The target was bovine cytochrome c oxidase assembly factor 5: MPRYYEDKPEGGACAGVKEDLGLCLLQSDCVLKEGKSPRQCLKEGNCKALKYSFFECKRSMLDARSRFRGRKGY

The starting antibody Fv, numbered sequentially along each chain, was: VH: QITLKESGPTLVKPTQTLTLTCTFSGFSLSKLAVIDSWIRQPPGKALEWLASILGSGRKLNNPSLKSRLTVTKDTSKNQVVLTMTNMDPVDTATYYCARVDLPFIFDDEEDIWGQGTLVTVSS VL: DIQMTQSPSSLSTSVGDRVTITCRASQDIDDFLAWYQQKPGKAPKLLIYADNSLGSGVASRFSGSGSGTDFTFTISSLQPEDVATYFCQQNFVNPRTFGQGTKLEIK

All structures and binding changes were computed rather than measured, reflecting how a prediction model judged each variant's interface.

The first design put arginine in place of heavy-chain Lys31, in CDR-H1. The lysine had no assignable contacts, because the starting antibody could not be placed reliably on the target. The variant was predicted to be better able to bind and became the working design. Arg31 formed a salt bridge with target Glu19. Since lysine is also positive, arginine's longer reach and broader hydrogen-bonding group may have mattered more than charge alone.

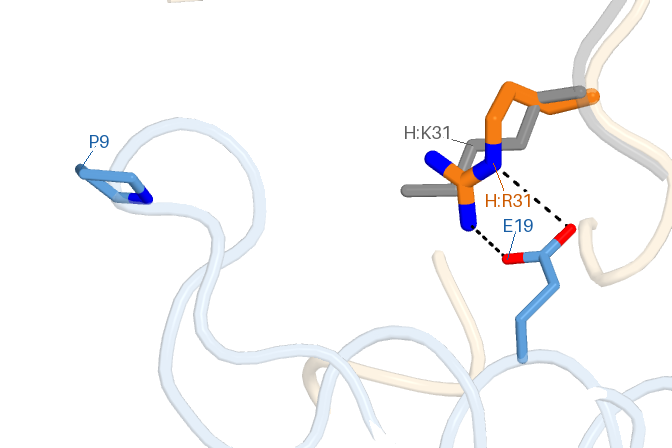
Arginine in place of heavy-chain Lys31, with the old side chain gray, the new one orange, and target Pro9 and Glu19 blue. The close-ups each come from a single predicted structure, whose polar contacts are dashed; the text goes by what most predictions agree on, which may be fewer bonds.

The next design combined isoleucine in place of heavy-chain Arg31, the partner of target Glu19, with glutamate in place of heavy-chain Phe106, a CDR-H3 residue lying against target Lys18, Leu21, Leu25, Leu42 and Phe54. Per the model, the pair probably did not alter affinity, and it was set aside. Ile31 made a backbone hydrogen bond to Glu19, while Glu106 formed salt bridges with target Lys18 and Lys58. These polar contacts may have compensated for those lost.

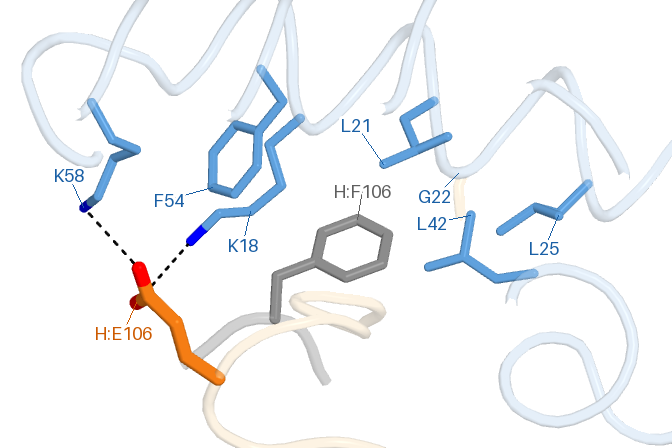
Glutamate in place of heavy-chain Phe106, with target Lys18, Leu21, Leu25, Phe54 and Lys58.

Tyrosine was then tried in place of light-chain Phe92, in CDR-L3, which rested on target Gln40. Predicted engagement was preserved, and the working design stayed as it was. The antibody shifted and Tyr92 met target Lys36, apparently trading one packing contact for a comparable one.

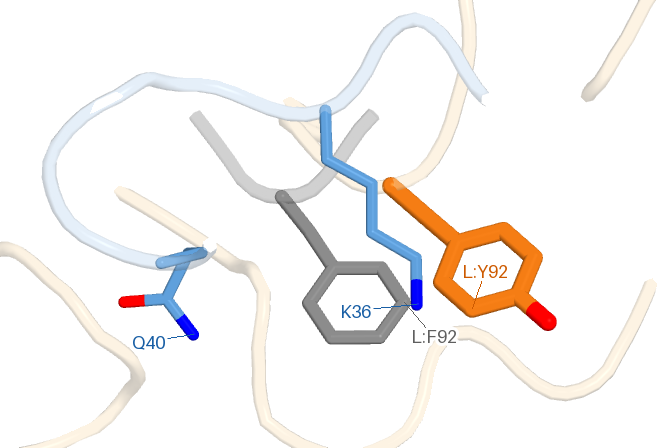
Tyrosine in place of light-chain Phe92, with target Lys36 and Gln40.

Another design put asparagine in place of heavy-chain Arg31, which bridged to target Glu19. The modelled interface was likely worse than the working design's, so arginine stayed. The antibody again lacked a dependable placement. Asparagine is short and cannot form the salt bridge, though that was probably only part of the reason, since isoleucine had been tolerated alongside a second mutation.

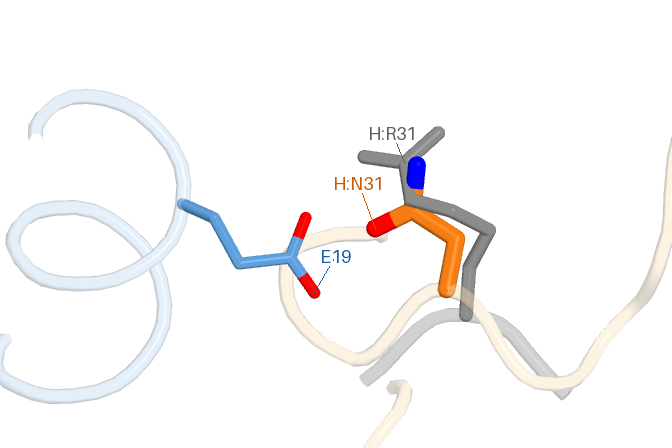
Asparagine in place of heavy-chain Arg31, with target Glu19.

In CDR-L1, aspartate went in place of light-chain Phe32, whose ring lay against target Arg39, Gln40 and Lys43. Binding was predicted to improve, and the mutation joined the working design. Asp32 formed a hydrogen bond with target Ser37 and a salt bridge with Arg39, while light-chain Arg96 gained a hydrogen bond to the backbone of target Gly35. A carboxylate plausibly suited this polar, positive patch better than an aromatic ring.

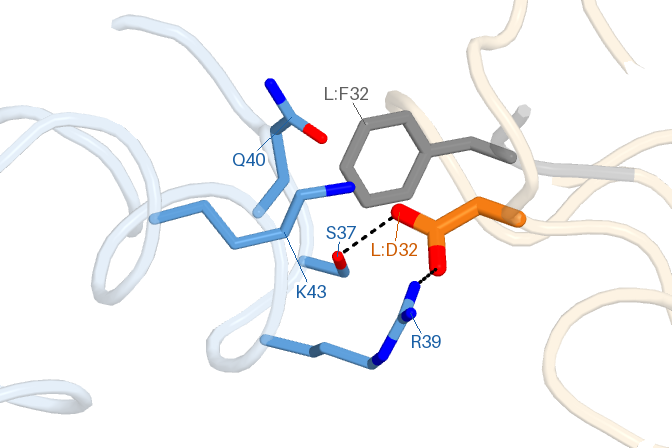
Aspartate in place of light-chain Phe32, with target Ser37, Arg39, Gln40 and Lys43.

Next came phenylalanine in place of heavy-chain Leu60, in CDR-H2, and tyrosine in place of light-chain Phe92. Leu60 grazed target Leu32, while Phe92 touched target Gln40 and shared a backbone hydrogen bond with target Ser37. The variant was expected to be about as able to bind, and neither mutation was kept. Phe60 settled against target Leu32 and Tyr92 retained both contacts, suggesting that its hydroxyl added little.

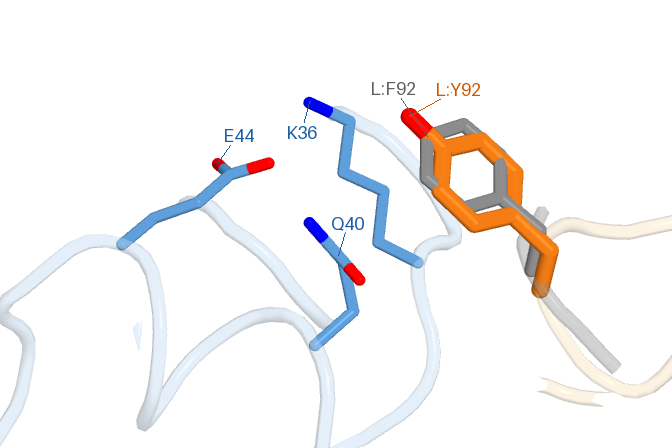
Tyrosine in place of light-chain Phe92, with target Lys36, Gln40 and Glu44.

Lysine in place of light-chain Asp31 reversed the charge of a residue that formed salt bridges with target Arg39 and Lys43. According to the model, affinity probably did not change, and aspartate was retained. Lys31 found no lasting partner, and neighboring Asp32 lost its bonds to target Ser37 and Arg39. New heavy-chain contacts appeared, but they did not clearly explain why these losses were tolerated.

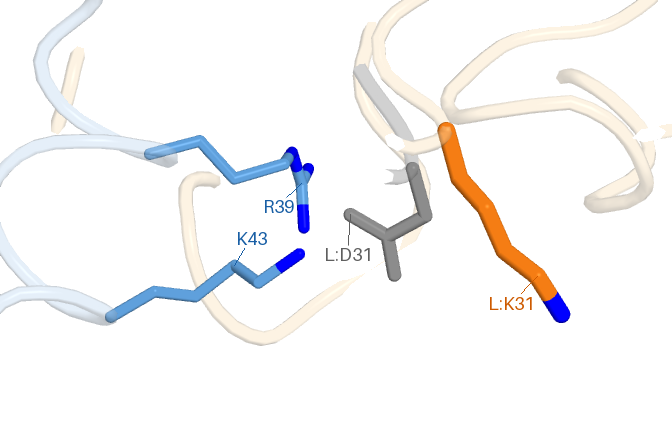
Lysine in place of light-chain Asp31, with target Arg39 and Lys43.

The following design had methionine in place of heavy-chain Ile105, which only brushed target Phe54. Engagement was predicted to hold steady, and the mutation was not adopted. Met105 lay against target Pro38 and Arg39 and made a backbone hydrogen bond to the latter. Light-chain Asp31 and Asp32 both lost their salt bridges to that arginine, so one chain may have gained at the other's expense.

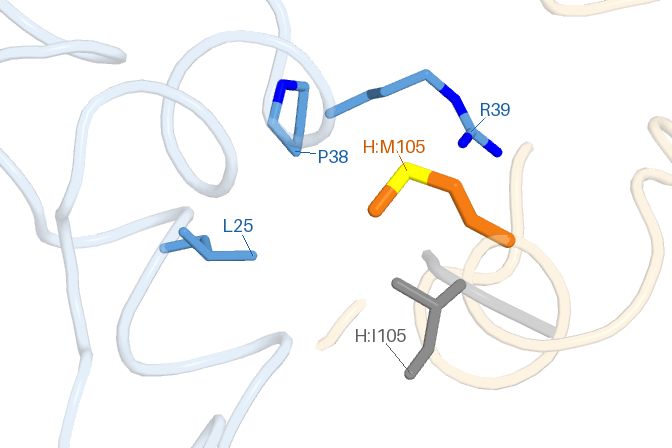
Methionine in place of heavy-chain Ile105, with the earlier binder overlaid on the new pose beside target Leu25, Pro38 and Arg39.

Phenylalanine in place of heavy-chain Ala33 was paired with methionine in place of heavy-chain Leu60. Ala33 sat against target Glu19 and Gly22, with a backbone hydrogen bond to Glu19, and Leu60 skimmed target Leu32. The computed interface was about equal to that of the working design, which stood. Phe33 covered target Lys18, Glu19 and Gly22, and Met60 grazed target Val31. The antibody shifted, gaining contacts with target Tyr4 but losing the heavy-chain Arg31 salt bridge, changes that may have cancelled out.

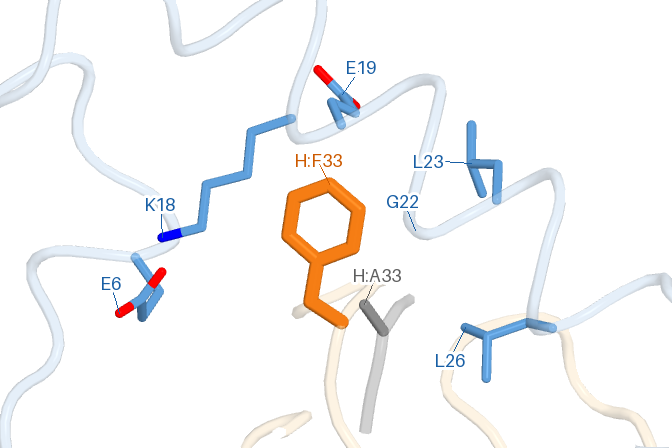
Phenylalanine in place of heavy-chain Ala33, with target Lys18, Glu19, Gly22 and Leu23.

Histidine in place of heavy-chain Ala33 was then combined with serine in place of light-chain Phe92. The alanine touched target Glu19 and Gly22, and the phenylalanine target Ser37 and Gln40. Binding would probably be compromised, the model indicated, and both were dropped. His33 touched Glu19 without the backbone hydrogen bond, while Ser92 kept its backbone bond to Ser37 but left Gln40. The heavy-chain Arg31 salt bridge also disappeared. Thinner packing at both sites was a plausible cause, though neither mutation could be blamed alone.

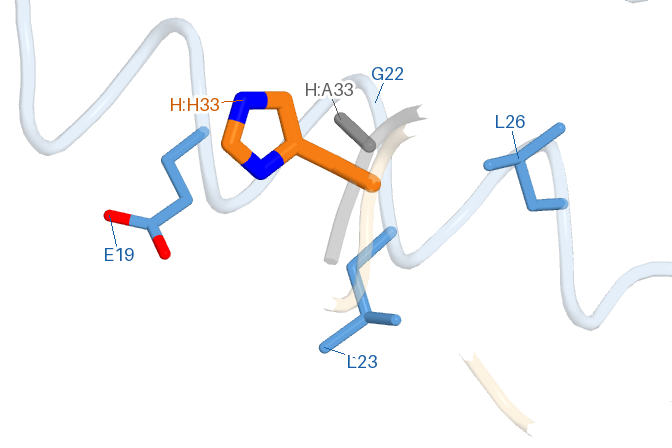
Histidine in place of heavy-chain Ala33, with target Glu19, Gly22, Leu23 and Leu26.

Within CDR-H3, phenylalanine went in place of heavy-chain Leu102 and isoleucine in place of heavy-chain Phe106. Leu102 contacted target Gly22, Leu26 and Pro38, and Phe106 contacted target Lys18 and Phe54. This variant was predicted to bind about as well and was not carried forward. Phe102 lay along target Lys18, Leu21, Gly22 and Leu25, while Ile106 kept both partners. This helical face seemed to accept more than one arrangement of hydrophobic side chains.

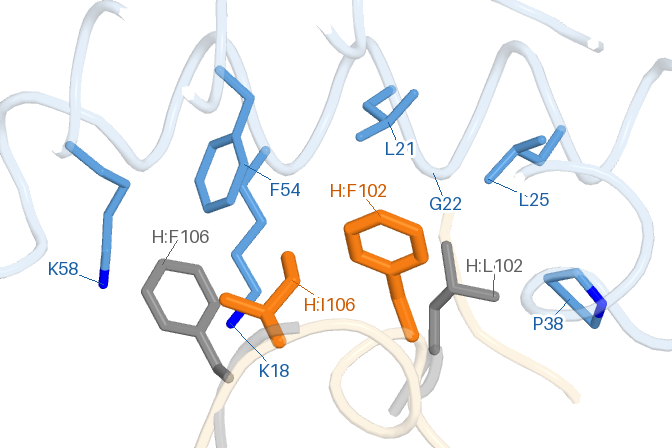
Phenylalanine in place of heavy-chain Leu102 and isoleucine in place of heavy-chain Phe106, with target Lys18, Leu21, Gly22, Leu25 and Phe54.

Another design placed glutamine at two heavy-chain positions, in place of Val34, which lightly touched target Leu26, and of Pro103, which had no consistent target contact. Per the model, the pair probably boosted affinity, and both entered the working design. Gln34 still only grazed Leu26 and Gln103 had no stable partner, so their own contacts did not explain the gain. The antibody shifted, bringing heavy-chain Ala33 onto target Leu23 and heavy-chain Asp101 onto target Pro38. The effect may have come through loop shape, and could not be credited to either mutation separately.

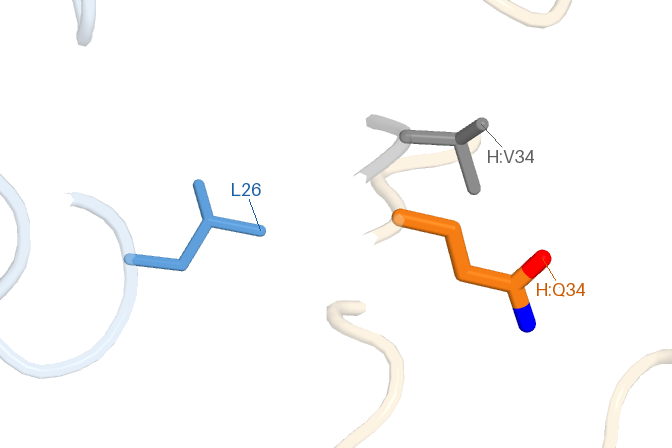
Glutamine in place of heavy-chain Val34, with target Leu26.

On this background, tyrosine was again tried in place of light-chain Phe92, which still contacted target Ser37 and Gln40. Modelled engagement was likely preserved, and phenylalanine remained. Tyr92 made the same backbone bond and packing contact, again suggesting that either ring could serve.

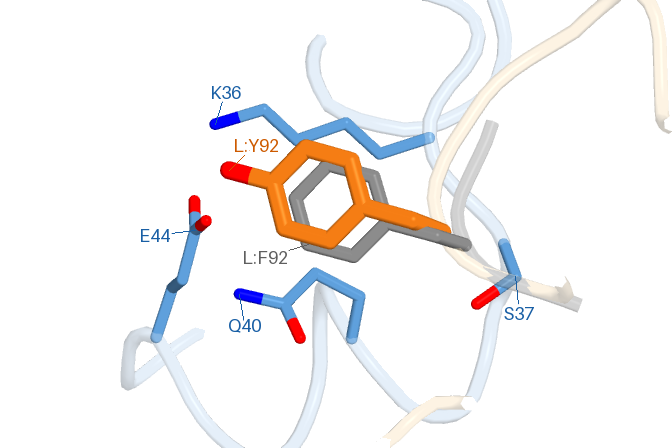
Tyrosine in place of light-chain Phe92, with target Lys36, Ser37, Gln40 and Glu44.

Lysine was next put in place of heavy-chain Asp107, which formed a salt bridge with target Lys58. The predicted interface was about level with the working design's, and the mutation was left out. Lys107 held no steady contact with the target, which implied that the original bridge contributed little.

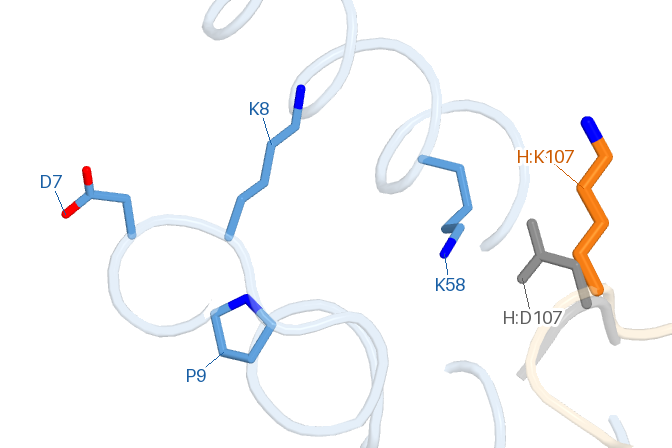
Lysine in place of heavy-chain Asp107, with target Asp7, Lys8, Pro9 and Lys58.

Nearby, tyrosine went in place of heavy-chain Glu109, which lay against target Lys18 and formed a salt bridge with it. Binding was predicted to be compromised, so glutamate stayed. Tyr109 found no lasting partner, the antibody shifted, and heavy-chain Ala33 lost its packing against target Glu19 and Leu23. The charge pair may have helped hold the heavy chain in register on this helix.

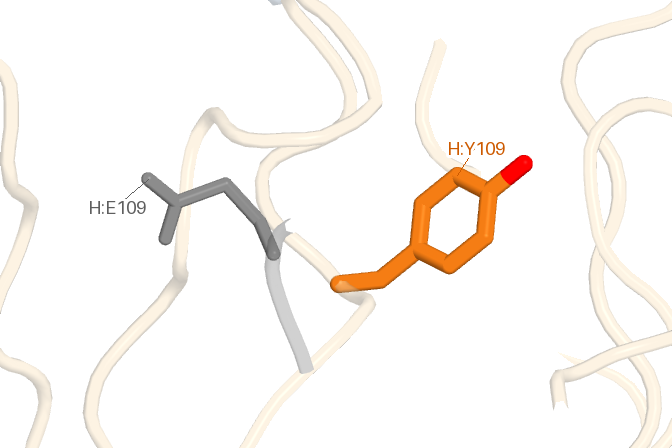
Tyrosine in place of heavy-chain Glu109, with the earlier binder overlaid on the new pose.

The best design overall carried heavy-chain Arg31, Gln34 and Gln103 together with light-chain Asp32. It had a confidently modelled interface and was predicted to bind far better than the starting antibody.

Its sequence was: VH: QITLKESGPTLVKPTQTLTLTCTFSGFSLSRLAQIDSWIRQPPGKALEWLASILGSGRKLNNPSLKSRLTVTKDTSKNQVVLTMTNMDPVDTATYYCARVDLQFIFDDEEDIWGQGTLVTVSS VL: DIQMTQSPSSLSTSVGDRVTITCRASQDIDDDLAWYQQKPGKAPKLLIYADNSLGSGVASRFSGSGSGTDFTFTISSLQPEDVATYFCQQNFVNPRTFGQGTKLEIK

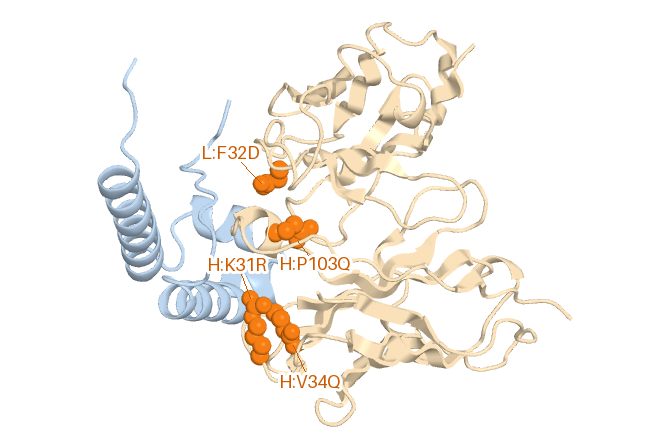
The whole final complex, with the target pale blue, the binder pale orange, and side chains that differ from the start as orange spheres.

Taken together, the predictions favored complementary charges around a hydrophobic center. On one side, heavy-chain Arg31 paired with target Glu19, and heavy-chain Asp108 and Glu109 with target Lys18. On the other, light-chain Asp30, Asp31 and Asp32 faced the basic patch of target Arg39 and Lys43, with aspartate preferred over phenylalanine at position 32. Salt bridges were not equally valuable, since charge reversal was tolerated at light-chain 31 and heavy-chain 107.

Between these sites, heavy-chain Phe104, Ile105 and Phe106 supplied packing, though the substitutions tried in this stretch brought no predicted gain. CDR-L3 held the target's Gly35 to Ser37 loop through backbone hydrogen bonds, with phenylalanine or tyrosine at light-chain 92 against target Gln40. The glutamines at heavy-chain 34 and 103 were favored as a pair, probably for indirect reasons. The predictions argued against asparagine or the original lysine at heavy-chain 31, tyrosine at heavy-chain 109, and histidine at heavy-chain 33 combined with serine at light-chain 92.